The target is a DUF3467 domain-containing protein from Spirochaetota, possibly one domain of a longer chain. Its site consists mostly of β-strands, with adjoining loops and a helix nearby.

Target sequence: MKLHSIDQIVKKDIPLQYRNEYSAVGDIELSQGEKSRIPIVFSVEMEPSGNLKINVKVLERISYPLLPVIRALKEEIKQLQHEGKLL

Starting nanobody (VHH): QVQLVESGGGLVQAGGSLRLSCAASGSTFSTNIMGWYRQAPGKQRDFLAVINSGGSTLYADSVKGRFTISRDNAKNTAYLQMNSLKVEDTAVYYCAAFSIYDPVFDYWGQGTQVTVSS

Predicted starting complex, target first:
């Protein structure tokens, strides 16, 4: 499994300054060489410690174990936040 | 607890339109995200669309351009406008409410049958 990108990121306007919610599409390559565009929703919350709390929900059934997919998505979301690309 | 009640299903000829409604009631930590799914006989349940409380939408490729999800936040109700219906759209359509803050709790309606005849 390889995560290529998280595309079509749309930010939800909410009144909370420390937490943002998004919908997006994960562009993922599964172990059988199958490419899949997976609808996701996620949140990014900045804790007082400076650590990020990220929750991700995959909205479509996939033919691959979910935990590695969620872990890869969280890692990419952390990187996008660090780069200022989750506006 | 959240309760979801779908309505608006029925029999329609190919090329026709239907509008589904999903009324959400009760308190919930996750009514911010509403979704539609469908399940044809002998098939897995398929994602169709989601809409967040701010109105942002995401569609499955198979229905993009034909189906439109919307919501009325004052009524806590989601809608699915289905146009240009095809026989392969025949399925039980389910409304869902999601929480990204508590992944254990997803709420589902009982479903409404949509049958598209040729």
């Amino acid at each position: 499994m390889k995560l290529h990108s998280i595309d079509q990121i749309v930010k939800k306007d909410i009144p909370l300054q420390y937490r943002n919610e998004y919908s997006a599409v994960g562009d993922i390559e599964l172990s059988q060489g199958e490419k899949s565009r997976i609808p996701i929703v996620f949140s990014v919350e900045m804790e007082p410690s400076g650590n990020l709390k990220i929750n991700v929900k995959v909205l479509e059934r996939i033919s691959y174990p979910l935990l590695p997919v969620i872990r890869a998505l969280k890692e990419e979301i952390k990187q996008l936040q660090h780069e200022g690309k989750l506006l | 607890q959240v309760q979801l009640v779908e309505s608006g299903g029925g029999l329609v000829q190919a090329g026709g339109s239907l509008r589904l409604s999903c009324a959400a009631s009760g308190s919930t930590f996750s009514t911010n995200i509403m979704g539609w799914y469908r399940q044809a006989p002998g098939k897995q349940r398929d994602f169709l669309a989601v809409i967040n409380s701010g109105g942002s939408t995401l569609y499955a490729d198979s229905v993009k351009g034909r189906f439109t999800i919307s919501r009325d936040n004052a009524k806590n109700t989601a809608y699915l406008q289905m146009n240009s219906l095809k026989v392969e759209d025949t399925a039980v359509y389910y409304c869902a409410a999601f929480s990204i803050y508590d992944p254990v709790f997803d709420y589902w309606g009982q479903g409404t049958q949509v049958t598209v005849s040729s």

Numbering is sequential along each chain, not by an antibody scheme. Initially, the binder's framework rests against target P39 and L59–R61, while its CDR loops reach target residues including K12, E21, V41 and K57. All structures here are computed, so every effect on binding is a prediction rather than a measurement.

## Candidate 1: S53T

Binder S53, in CDR2, hydrogen-bonds to target K12. The predicted consequence of S53T is preserved binding. Threonine bonds to target E21 instead, apparently an even trade, and the starting design stays.

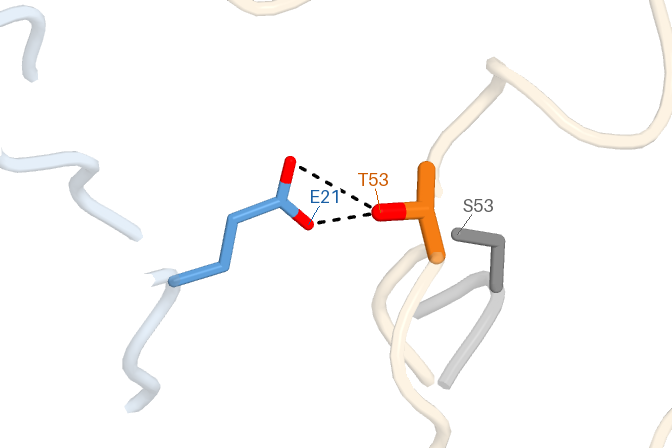
S53T beside target E21, with the old side chain gray, the new one orange and target residues blue. In every panel, a dashed line is a polar contact in that particular model; the description keeps to bonds found in a majority of the models.

## Candidate 2: D106N

Binder D106, in CDR3, forms a salt bridge with target K57. The modeled affinity of D106N, set against the starting design, comes out ahead, and the change is kept. Asparagine still hydrogen-bonds to that lysine, so the charge seems dispensable, though the contacts do not explain the gain.

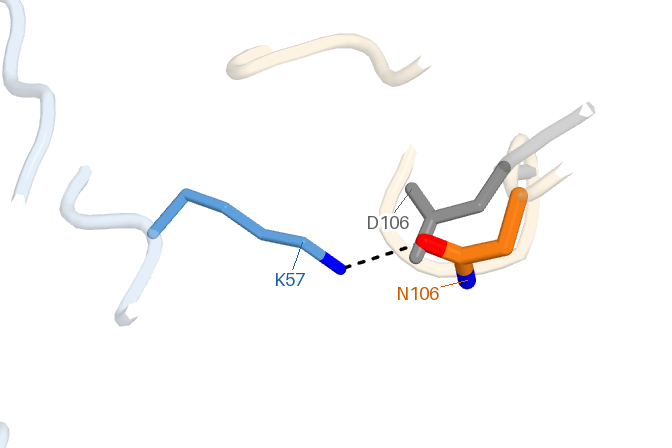
D106N beside target K57.

## Candidate 3: S56D+I100F+P103S

In CDR2, binder S56 rests on target V10. In CDR3, I100 contacts target E21, V41–S43 and N55, and P103 grazes target K57. If we introduce S56D+I100F+P103S, we see far looser predicted binding and discard the set. No reliable pose emerges, and no single change can be blamed.

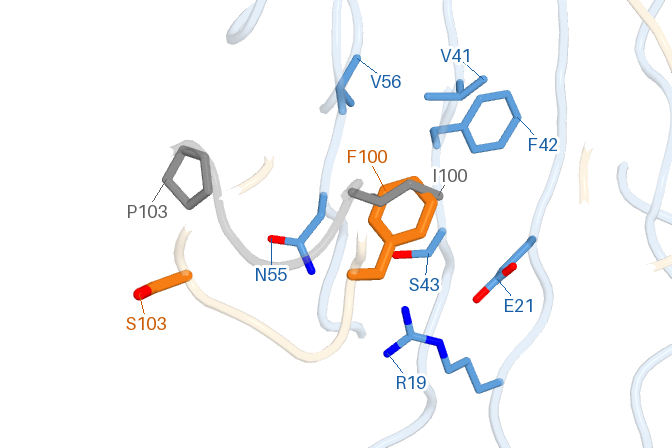
I100F and P103S with target R19, E21, V41–S43, N55 and V56.

## Candidate 4: S56T

Binder S56 lies against target V10. The prediction classes S56T as affinity-neutral, so serine stays. Threonine makes the same contact, and its extra methyl appears to add little.

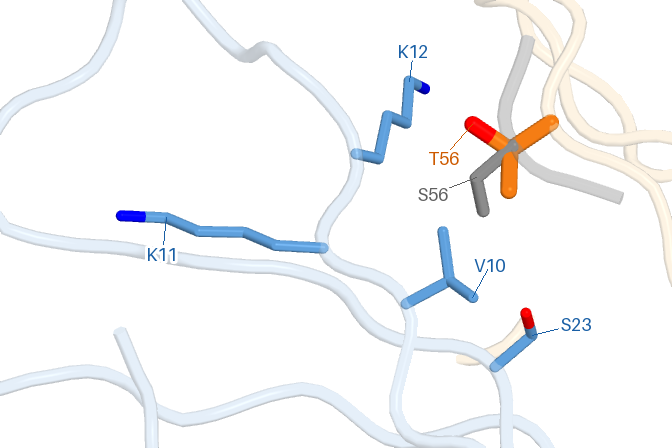
S56T with target V10, K11, K12 and S23.

## Candidate 5: N32Y+L58N+F98R

Binder N32, in CDR1, has no consistent partner. L58, in CDR2, touches target V25 and P39, and F98, in CDR3, covers target K57 and L59. The computed consequence of N32Y+L58N+F98R is greatly weakened binding, and the set is dropped. The pose is uncertain. Making two hydrophobic contact residues polar may be responsible, but the changes are not tested separately.

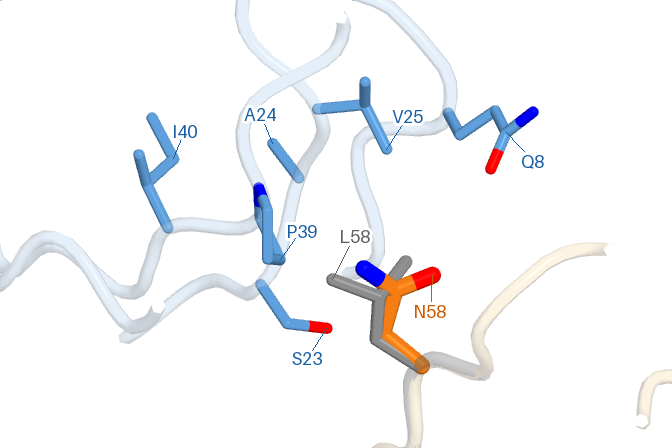
L58N overlaid on the earlier pose, near target S23, V25 and P39.

## Candidate 6: S56G

S56G removes the binder side chain that meets target V10. Its predicted affinity comes out even with the best design so far, which stands. Glycine only brushes that valine, suggesting the contact is worth little.

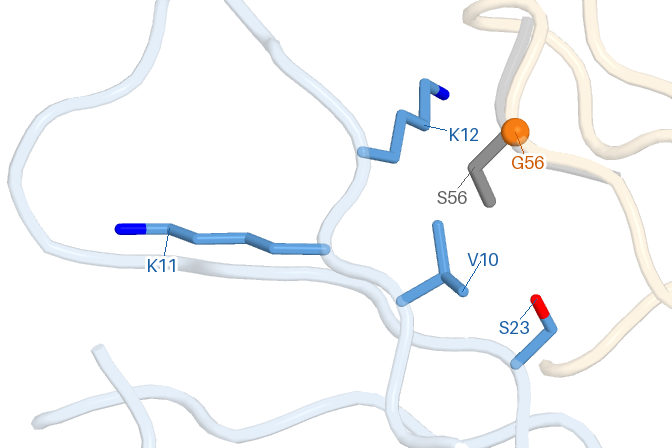
S56G with target V10, K11, K12 and S23.

## Candidate 7: N52Q

Binder N52, in CDR2, leans on target K12. With N52Q, we see tighter modeled binding and keep the change. Glutamine contacts target E21 and V41 and hydrogen-bonds to the backbone of target Y22. The pose shifts: binder S53 loses its bond to target K12, while the backbones of binder G54 and G55 bond to target E21. The longer side chain plausibly supports this arrangement.

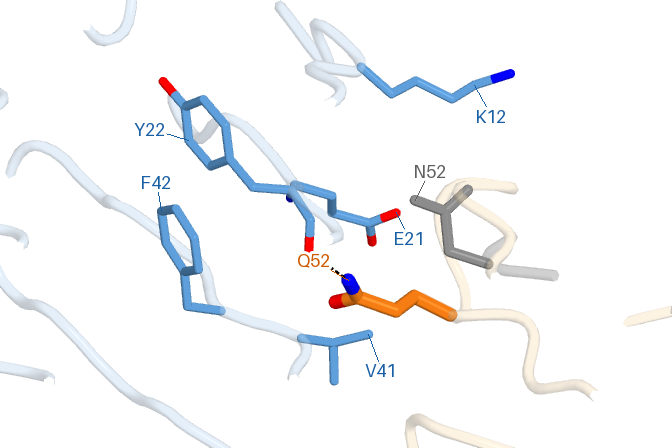
N52Q with target K12, E21, Y22, V41 and F42.

## Candidate 8: I33Y+Q52N+S56G

Binder I33, in CDR1, touches target K57. Binder Q52 meets target E21, Y22 and V41, and binder S56 now contacts target K12 and E21. I33Y+Q52N+S56G is classed as affinity-enhancing in the prediction, and all three changes carry forward.

Binder Y33 lies against target E21 and V41, and both it and the restored N52 hydrogen-bond to that glutamate. Binder G56 skims target K12, to which the backbone of binder T57 now bonds. Two donors around one carboxylate may explain the gain, though no change is isolated here.

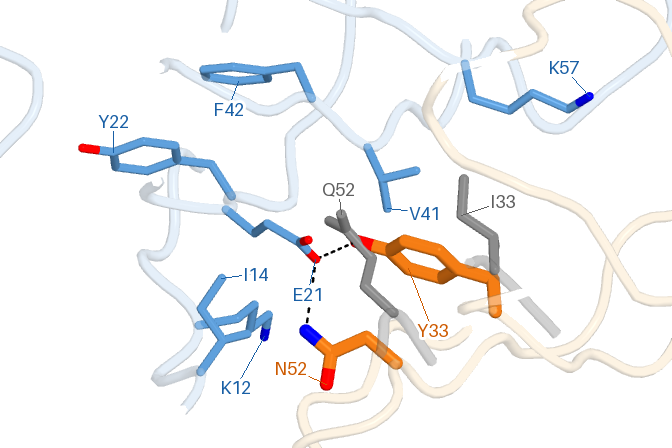
Q52N and I33Y with target K12, E21, Y22, V41 and K57.

## Candidate 9: I100Y

Binder I100 sits on target V41, F42 and S43. The expected consequence of I100Y is much weaker binding, so isoleucine stays. Tyrosine trades target V41 for E21 and N55, and binder V50 leaves target L59. The ring may be too bulky to fit without disturbing the interface.

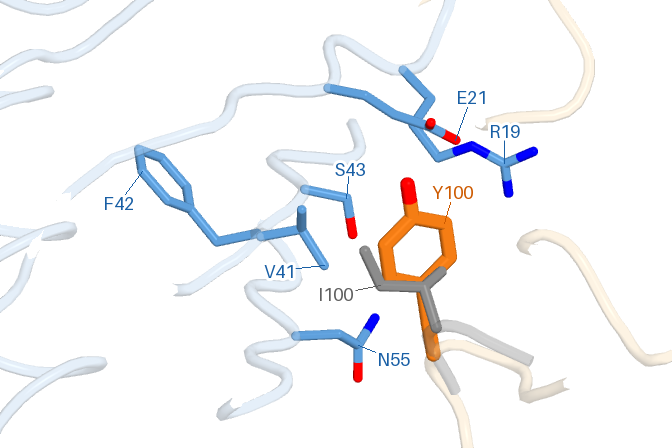
I100Y with target E21, V41–S43 and N55.

## Candidate 10: N32P

Binder N32 lightly touches target R19 and E21. The computed affinity of N32P comes out level with the best design so far, and it is not adopted. Proline has no lasting contact, so this side chain seems peripheral, although CDR3 contacts rearrange.

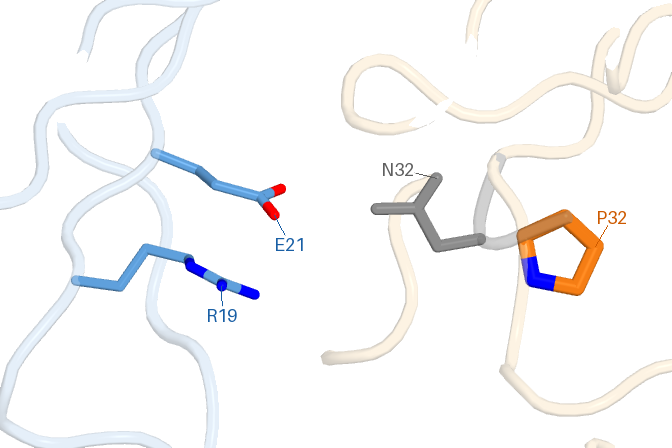
N32P with target R19 and E21.

## Candidate 11: Y101W

Binder Y101, in CDR3, hydrogen-bonds to target R19 and E45 and lies against target R19, K53 and N55. If we introduce Y101W, predicted binding loosens, so tyrosine stays. Tryptophan contacts target R19 and S43 without either hydrogen bond, and binder P103 loses target I70. The missing hydroxyl and the added bulk could both contribute.

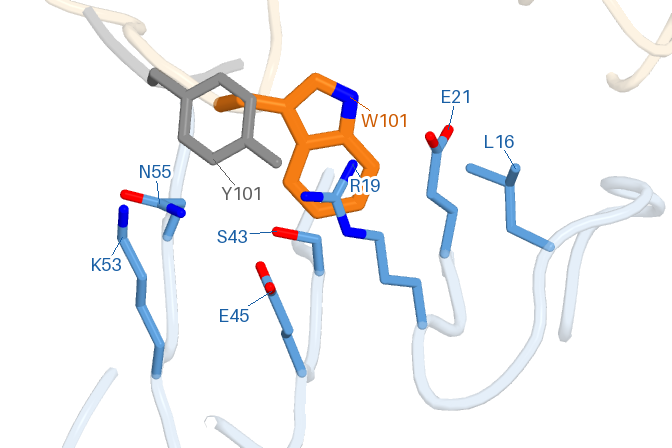
Y101W with target R19, S43, E45, K53 and N55.

## Candidate 12: V104T

Binder V104, in CDR3, just reaches target K57 and L66. The modeled classification of V104T is affinity-neutral, and valine remains. Threonine finds no steady partner, but there is probably little to lose here.

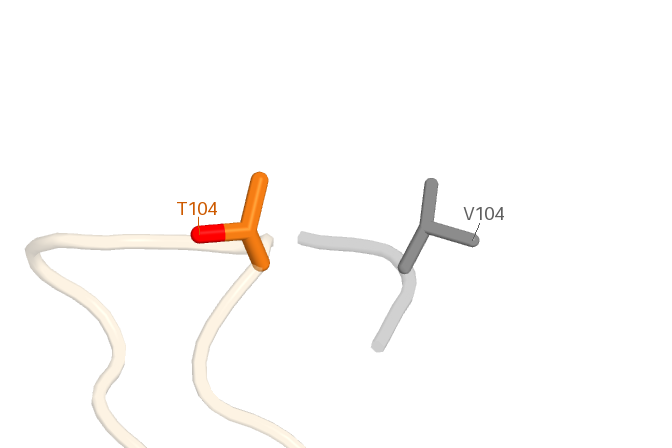
V104T, with no target residue close enough to draw.

## Candidate 13: T57Y

Binder T57, in CDR2, hydrogen-bonds to target K12 through its backbone. T57Y is predicted to preserve binding and is not kept. The bond survives, presumably because it does not involve the side chain.

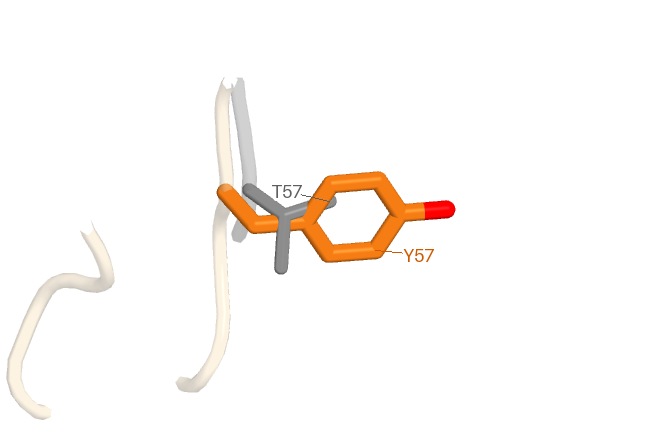
T57Y, with no target residue near enough to show.

## Candidate 14: Y33F

Binder Y33 hydrogen-bonds to target E21 and rests on both it and target V41. The predicted affinity of Y33F comes out far behind the best design so far, so tyrosine stays. Phenylalanine keeps the valine contact but loses the glutamate. Since only a hydroxyl is removed, its hydrogen bond looks central, though other contacts also move.

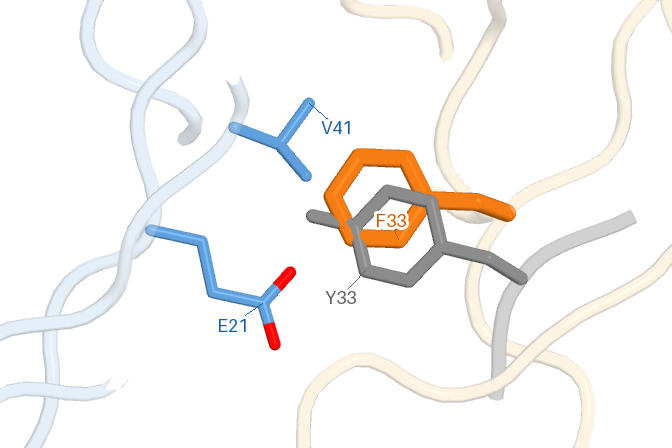
Y33F with target E21 and V41.

## Candidate 15: F98S

Binder F98 presses against target V41, K57 and L59. On introducing F98S, we see tighter computed binding and keep the change. Serine hydrogen-bonds to target K57, as does the backbone of binder S99, and binder Y33 settles against the same lysine. Binder I100 moves to target R19. Removing the ring likely lets polar groups gather around the lysine's charged tip.

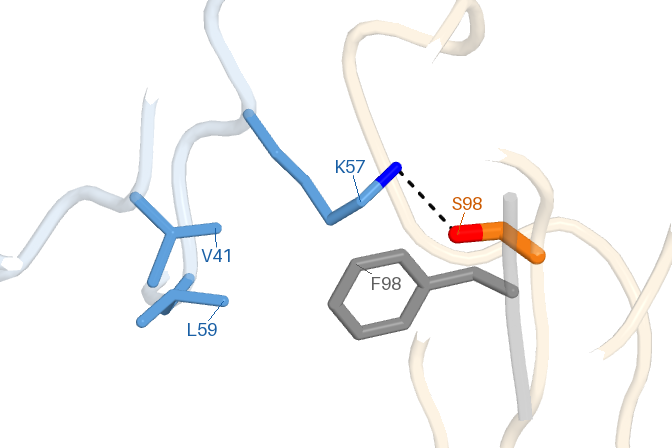
F98S with target V41, K57 and L59.

## Candidate 16: Y33F+I100T+Y101V

Binder Y33 bonds to target E21 and contacts target V41 and K57. Binder I100 touches target R19, and binder Y101 meets target K53 and N55. Y33F+I100T+Y101V is predicted to be strongly affinity-reducing and is dropped. Binder F33 loses the glutamate bond, T100 hydrogen-bonds to target R19, and V101 only grazes target N55. Given candidate 14, the lost hydroxyl at position 33 probably contributes, while the other changes' share is unknown.

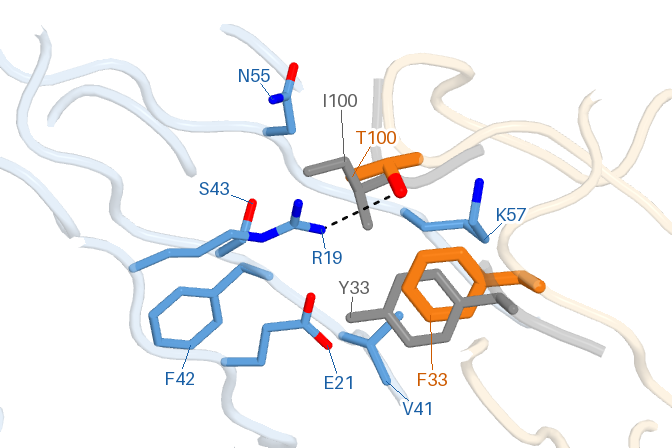
Y33F and I100T with target R19, E21, V41, N55 and K57.

## Candidate 17: G56R

Binder G56 makes slight contact with target K12. The modeled consequence of G56R is sharply weakened binding, so glycine stays. Without a trustworthy pose the reason is speculative: a large cation may crowd or repel the lysine, or the loop may now need glycine's flexibility.

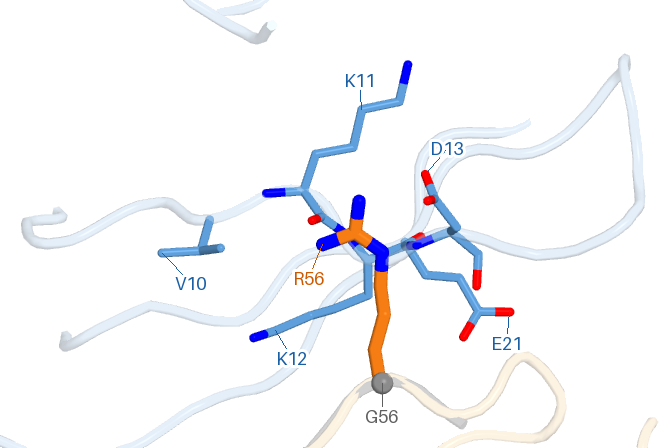
G56R overlaid on the earlier pose, with target V10–D13 and E21.

## What the target wants

The best design overall is candidate 15, which carries I33Y+S56G+F98S+D106N. It is predicted to bind far better than the start, with a confidently modeled interface.

Final sequence: QVQLVESGGGLVQAGGSLRLSCAASGSTFSTNYMGWYRQAPGKQRDFLAVINSGGGTLYADSVKGRFTISRDNAKNTAYLQMNSLKVEDTAVYYCAASSIYDPVFNYWGQGTQVTVSS

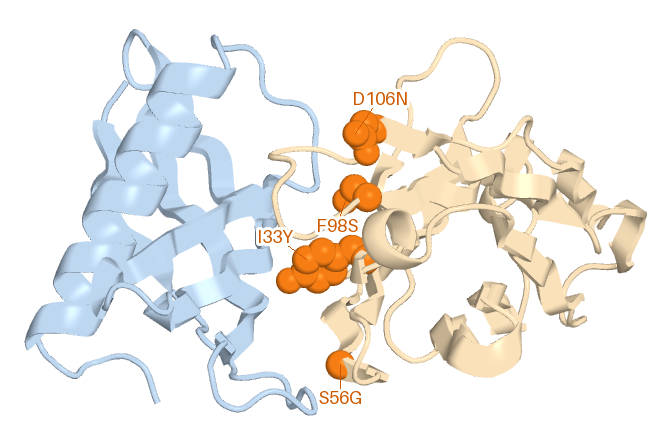
The final complex, with the target pale blue, the binder pale orange and side chains that differ from the start as orange spheres.

The predictions favor neutral hydrogen-bonding partners for target E21 and K57. Binder Y33 and N52 serve the glutamate, while a small polar S98 and the CDR3 backbone surround the lysine. Asparagine is preferred to aspartate at binder position 106, although it is not among the final contacts.

Around this polar center, the models retain hydrophobic packing: binder F47, V50 and F105 on target L59, and binder P103 on target L66 and I70. Binder Y37 and P103 also hydrogen-bond to the target backbone at L59 and V58, respectively.

On the binder, the predictions favor isoleucine over tyrosine at 100, tyrosine over tryptophan at 101, and a small neutral residue at 56. Positions 32, 53, 57 and 104 tolerate the single changes tried. The main things to avoid, by these predictions, are losing the hydroxyl at 33, enlarging 100 or 101, and placing arginine at 56.